The target is a Type I restriction modification DNA specificity domain-containing protein from Clostridia.

Target sequence: MAKTIYDYWFVQFDFPDENGNPYKSSGGKMIFCKELNRNIPQNWEYTSVGNITKCLDSDRIPLSSHQREEMKGTIPYYGATGIMDYVNRPIFSGDFVLLAEDGSVMDDNGNPILQRISGDVWINNHTHVLQPVNGYSCRLLYLLLKNIPVSMIKTGSIQLKINQANLNSYNILNIPKEIRTQFINQIEPMDTKIIQLQKENNILVQTRDWLLPILMNGQATIED

Starting binder sequence: LNFPQPASFEEIDKLFFELQKEAKDAREKGKDNGKLIKRMILEFLKQVEDKRDYAGKVIKAFD

Predicted structure:
């Protein structure tokens, strides 16, 4: 749904014009953008990933399994493709987009592996930690990054990596502030619901994982 | 989205709270409720799986 709305607005360019009509379908002017190798609306520009993101990679801290055994808790410990463990304190608080740096760096479609996360978290050194700037939102950033072919930003041949320089220099659509604000307002309720569902699932999985060994070991106590 | 709705997070959390209460009664009052506790654990696990399945479908449909 969000990708369908994104594609309608920013691939087909039928976002609402000044009169609420679909821009391109209503005769809106288009020009070829060499840097994006596609037609875009007249007076729109390109930008780079680096111009619309803040990279927080310097604050990442990897933890060994032994270290995590000494700091068990309820705070998600994120790796390149998901939550690896739970720890007792965060090193990040807020809203982020994670982009896998190494290990498994692309999905079945050749696109980056992304995670939209929120709250108090710990993040290791196998994923880039990104926040939007210039009035972009985390979900809009997620959608923009999702369409990048990993082949265009990767390094290496056997062990693929996506380094900061290649990511930051990649050219993307620069959505005008008024149009991106309208898009963000339309998708924000769904983004909020998705984040809430993710947080709820994390709590339930932790509770299940705590409870299962108790049941399998024949213990009837669930206090801890 | 038109997926079947599982129990809410609050309803599942309430079930877990009642499970903790039964376990406390078994320990502190010697209540013979082990069969009930086992049944409540199995119900909790089912509700967690249903909620996870729902969330996965919603997230996939959103993307």
């Amino acid at each position: 749904m969000a990708k369908t709305i994104y594609d309608y607005w920013f691939v087909q360019f039928d976002f609402p014009d000044e009169n609420g009509n679909p821009y391109k379908s209503s005769g809106g002017k288009m020009i070829f953008c060499k840097e994006l190798n596609r037609n875009i609306p007249q007076n729109w520009e390109y930008t780079s990933v680096g111009n619309i993101t803040k990279c927080l990679d310097s604050d990442r801290i990897p933890l060994s399994s032994h270290q995590r055994e000494e700091m068990k808790g309820t705070i998600p410990y994120y790796g390149a493709t998901g939550i690896m463990d739970y720890v007792n304190r965060p090193i990040f608080s807020g809203d982020f987009v994670l982009l896998a740096e190494d290990g498994s760096v692309m999905d079945d479609n050749g696109n980056p592996i992304l995670q939209r996360i929120s709250g108090d978290v710990w993040i290791n050194n196998h994923t880039h930690v990104l926040q939007p700037v210039n009035g972009y939102s985390c979900r809009l950033l997620y959608l923009l990054l999702k369409n990048i072919p990993v082949s265009m930003i990767k390094t290496g041949s056997i062990q693929l990596k996506i380094n900061q320089a290649n990511l930051n220099s990649y050219n993307i659509l620069n959505i005008p502030k008024e149009i991106r604000t309208q898009f963000i307002n339309q998708i924000e309720p769904m983004d909020t619901k998705i984040i809430q569902l993710q947080k709820e699932n994390n709590i339930l999985v932790q509770t299940r994982d705590w409870l299962l060994p108790i049941l399998m070991n024949g213990q009837a106590t669930i206090e801890d | 989205l038109n997926f079947p709705q599982p129990a809410s997070f609050e309803e599942i959390d309430k079930l877990f709270f009642e499970l903790q209460k039964e376990a406390k009664d078994a320990r502190e009052k010697g209540k013979d409720n082990g069969k009930l506790i086992k049944r409540m654990i199995l119900e909790f696990l089912k509700q967690v799986e249903d909620k996870r399945d729902y969330a996965g479908k919603v997230i996939k449909a959103f993307d």

All structures and changes in binding described here are computed predictions, and none has been checked by measurement.

The first step mutates the binder with L19I, A55S and F62L. Beforehand, L19 touches target L211 and I222, A55 touches target L197, and F62 lies against target A2, R139, M190 and I194. Predicted affinity is much higher, and this variant becomes the working design. L62 settles against target M190, K193 and I194, S55 keeps its contact, and I19 only grazes target I222. Leucine may fit this largely aliphatic patch better than a ring, though no mutation is isolated.

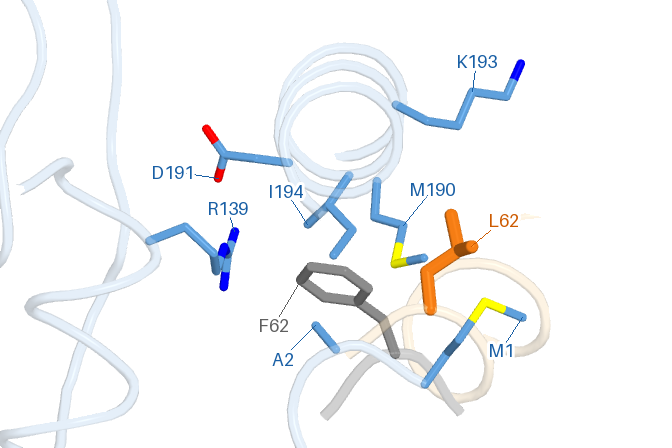
F62L beside target M190, K193 and I194, with the old side chain gray, the new one orange and target residues blue. These views use one predicted model apiece and draw its polar contacts as dashes; only those that persist from model to model count as bonds in the text.

Step two combines F16I, E49F and R52K. F16 rests on target T207, W210 and L211, E49 forms a salt bridge with target R208, and R52 touches target L204 and V205. Predicted affinity falls sharply, so the mutations are dropped. The variant cannot be placed reliably on the target; losing the ring at 16 or the salt bridge could be responsible.

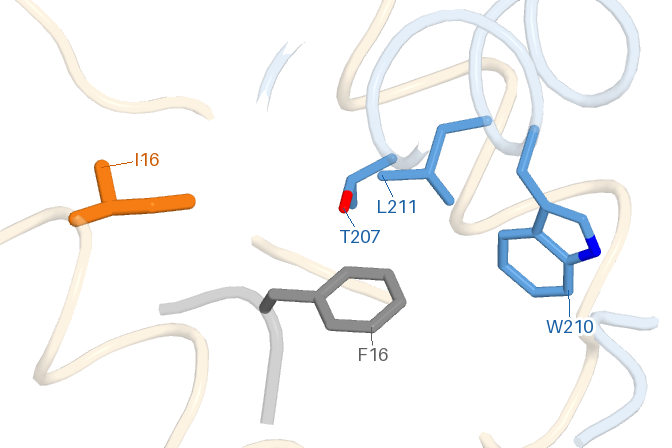
F16I, superimposed on the earlier pose, with target T207, W210 and L211.

Next come F9R, R27L and L62F. F9 covers target E200, I203 and L204, R27 hydrogen-bonds to the backbone of target I222, and L62 occupies the patch around target I194. With predicted affinity much lower, the working design stands. No dependable complex emerges, although a charge at 9 would plausibly suit its nonpolar neighbors poorly.

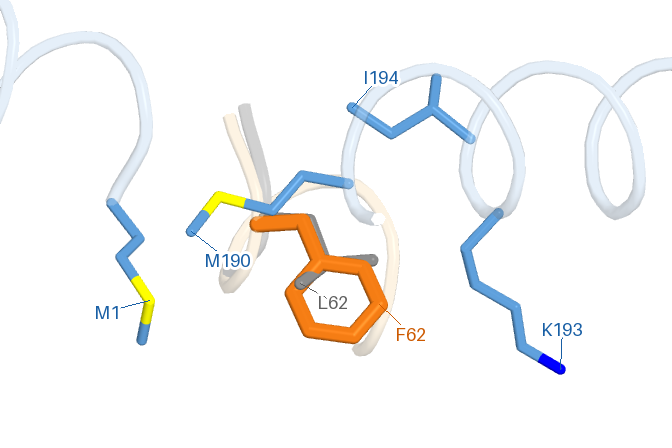
L62F with target M1, M190, K193 and I194.

In step four, F9S and F16R replace the rings lying on target I203 and L204 and on target W210 and L211, respectively. The variant has much lower predicted affinity and is set aside. S9 hydrogen-bonds to target E200, and R16 touches only target T207. These polar side chains apparently cannot make up for the lost hydrophobic packing.

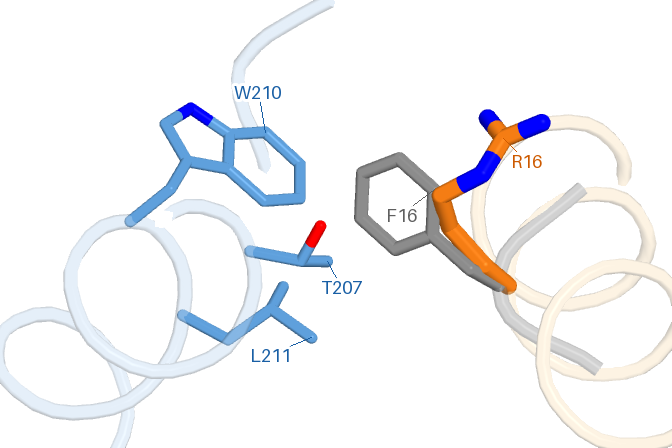
F16R with target T207, W210 and L211.

Step five introduces D13M, K35E and R52F. D13 and K35 have no stable partners, while R52 touches target L204 and V205 near the similarly charged R208. Predicted affinity is higher, and all three are carried forward. M13 reaches target I203 and T207, F52 lies on target N201, L204 and V205, and E35 remains unengaged. Added nonpolar contact and relief of charge repulsion may both contribute.

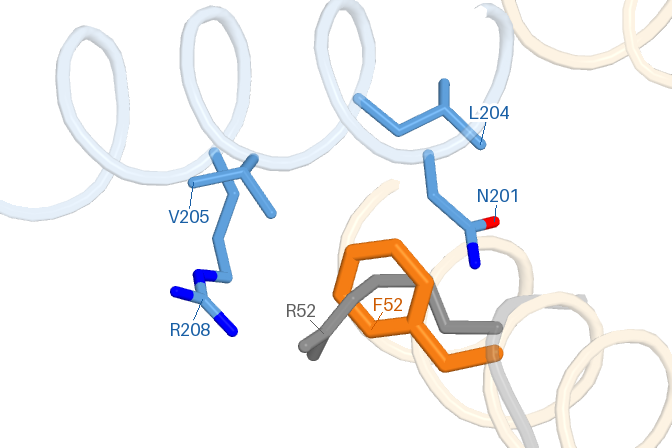
R52F with target N201, L204, V205 and R208.

I12L, F16I and I59L follow. I12 touches target L204, F16 spans target T207, W210 and L211, and I59 meets target I194 and L197. Predicted affinity is lower, and none is kept. Both leucines preserve their contacts, but I16 retains only target T207, suggesting that it lacks the necessary reach. Other losses, including the salt bridge from binder D63 to target R139, may also matter.

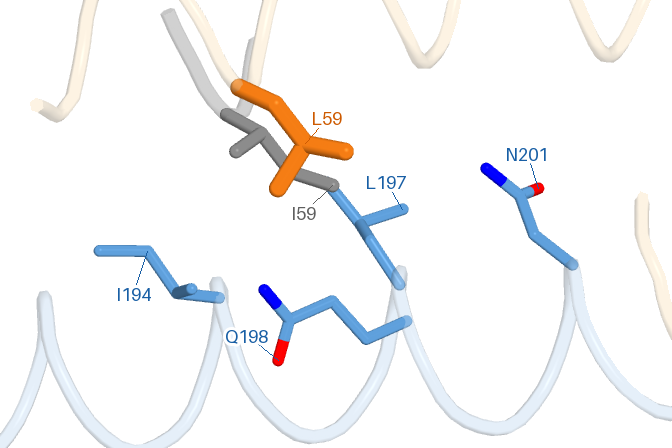
I59L with target I194, L197, Q198 and N201.

Step seven makes K38V and L42Y, at positions touching target L215, and L62W, at the patch of target M190, K193 and I194. Much lower predicted affinity leaves the working design unchanged. The binding arrangement is uncertain, so crowding by the larger rings is only a conjecture.

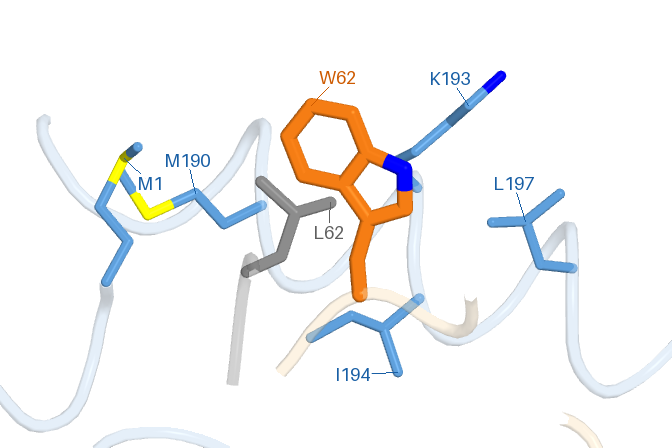
L62W, overlaid on the earlier pose, with target M190, K193 and I194.

Step eight tests Q20Y, L45W and L62F. Q20 brushes target I222, L45 contacts target R208 and L212, and L62 again sits by target I194. Predicted affinity drops steeply, and the set is discarded. There is no trustworthy structure to explain this, but the result is consistent with a preference for leucine over aromatic residues at 62.

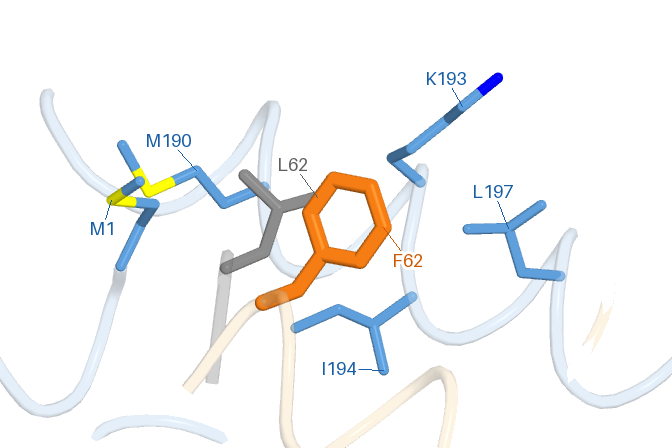
L62F with target M190, K193, I194 and L197.

Step nine pairs I19L with S55L, at positions touching target L211 and L197, respectively. The pair gives far lower predicted affinity and is not retained. Yet contacts are added: L19 also reaches target I222, and L55 target N201. Meanwhile, binder K51 loses its salt bridge to target E200, so bulk at 55 may disturb the neighboring fit.

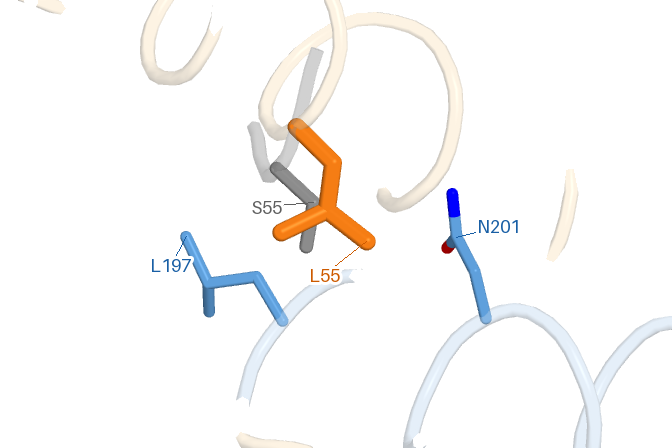
S55L with target L197 and N201.

F52Y, L62H and D63W make up step ten. F52 contacts target N201, L204 and V205, L62 adjoins target M190 and I194, and D63 bonds with the backbone of target M1 and pairs with target R139. Predicted affinity is far lower, and the working design remains. Contacts cannot be assigned with confidence, though polar histidine may be a poor substitute on a hydrophobic patch.

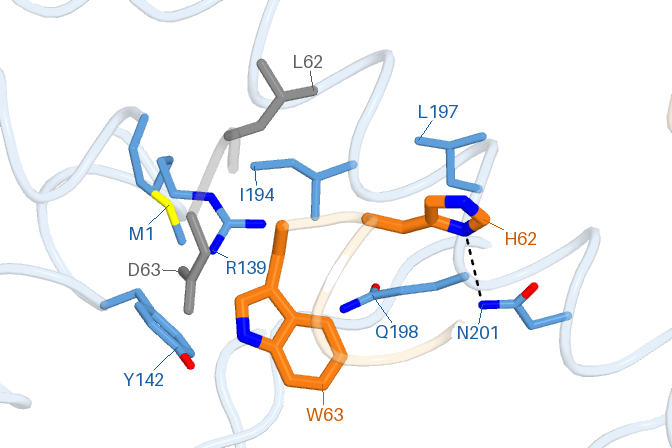
D63W and L62H with target M1, R139, Y142 and I194.

Step eleven applies K51E and A61L. K51 forms a salt bridge with target E200 and touches target L204, while A61 shares a backbone hydrogen bond with target M1. The variant is rejected, its predicted affinity much lower. L61 keeps the backbone bond, but E51 now places a negative charge beside target E200. Repulsion is a likely cause, although binder I59 and D63 also lose contact with target I194 and R139, respectively.

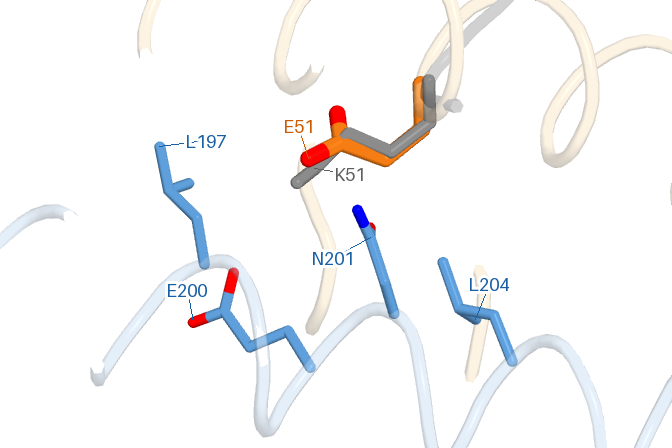
K51E with target L197, E200, N201 and L204.

In step twelve, A26S, E28K and D50E alter residues with no persistent target contact. Predicted affinity is essentially unchanged, and the mutations are not adopted. The new side chains also stay clear of the target, which probably explains the result.

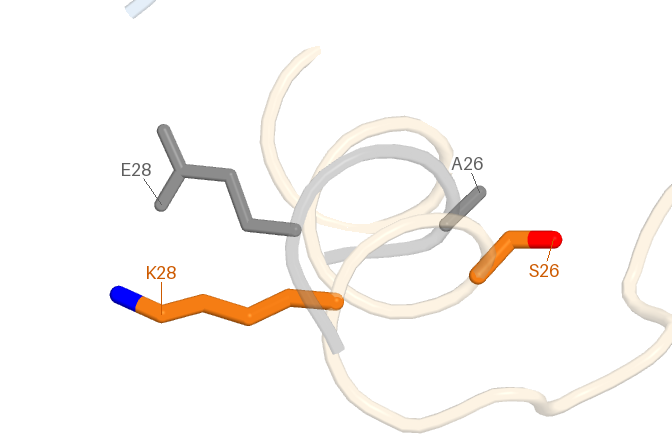
A26S and E28K, with no target residue near enough to draw.

Step thirteen brings V48Y and S55I, where V48 rests on target L204 and S55 on target L197. The outcome is much lower predicted affinity, so neither is kept. The complex is too uncertain to interpret, but these positions may have little room for larger side chains.

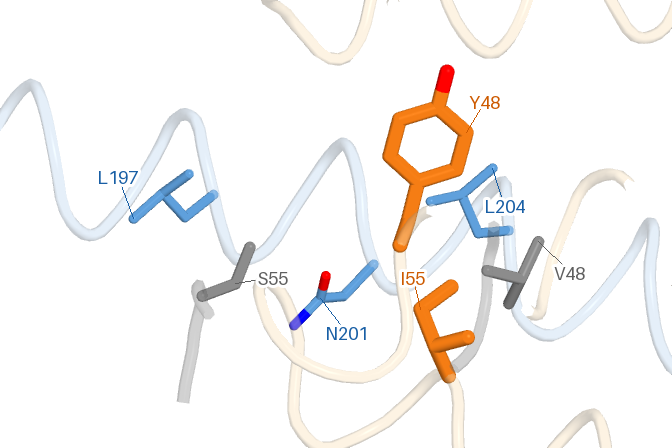
S55I and V48Y, placed on the earlier pose, with target L197, N201 and L204.

Step fourteen combines A23I and D63M. A23 touches target I222, and D63 engages the backbone of target M1 and the charge of target R139. Predicted affinity rises, and both join the working design. I23 lies against target W210 and I214, while M63 contacts target Y142 and I194 and makes a backbone hydrogen bond with target K3. Together, the new interactions appear to outweigh the lost salt bridge.

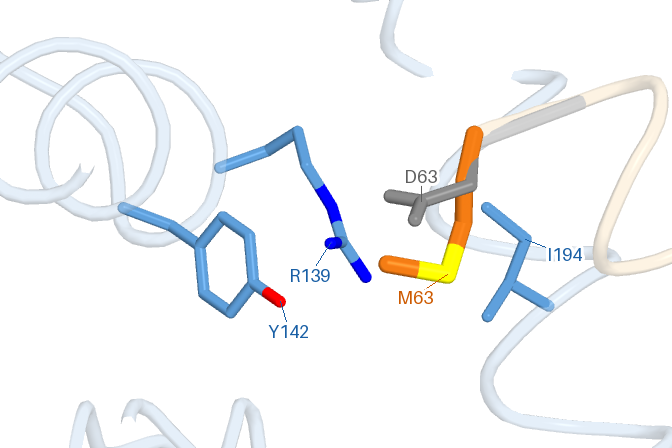
D63M with target R139, Y142 and I194.

Step fifteen tests N33H, F44V and S55E. N33 lies in a loop without a steady partner, F44 covers target T207, R208 and L211, and S55 touches target L197. Predicted affinity is lower, and the mutations are left out. H33 stays unengaged, V44 keeps only target L211, and E55 approaches target E200, whose salt bridge with binder K51 disappears. Reduced packing and charge repulsion are both plausible causes.

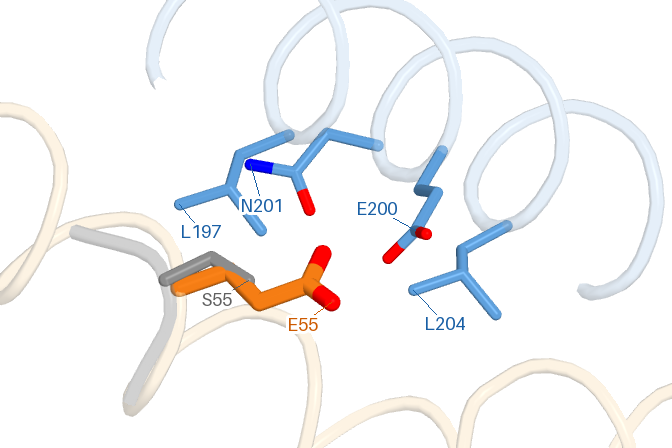
S55E with target L197, E200, N201 and L204.

The best design overall is that of step fourteen, with much higher predicted affinity than the start. It carries D13M, L19I, A23I, K35E, R52F, A55S, F62L and D63M.

Final binder sequence: LNFPQPASFEEIMKLFFEIQKEIKDAREKGKDNGELIKRMILEFLKQVEDKFDYSGKVIKALM

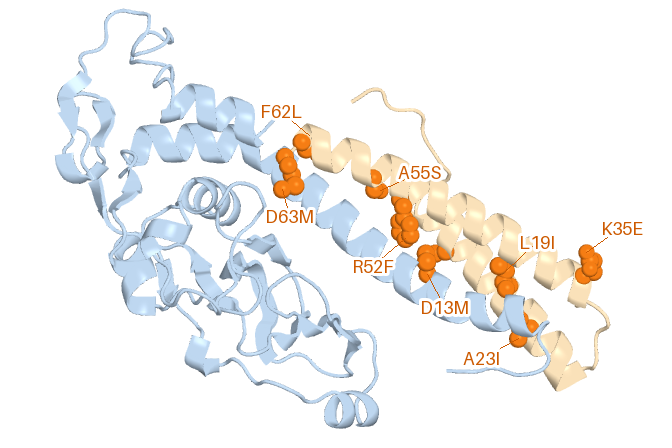
The final complex, with the target pale blue, the binder pale orange and side chains that differ from the start as orange spheres.

The predictions favor a mostly hydrophobic binder face along the target's helical stretch from M190 to L215, although individual preferences are inferred from grouped mutations. On the binder's first helix, they favor rings at 9 and 16, against target L204 and W210, supported by aliphatic residues at 13, 19 and 23. On the second helix and tail, they favor phenylalanine at 44 and 52, compact residues at 48 and 55, leucine at 62, methionine at 63, and a positive charge at 51 opposite target E200. They disfavor smaller or polar replacements for the rings, bulk at 48 or 55, aromatic residues at 62, and negative charge at 51 or 55.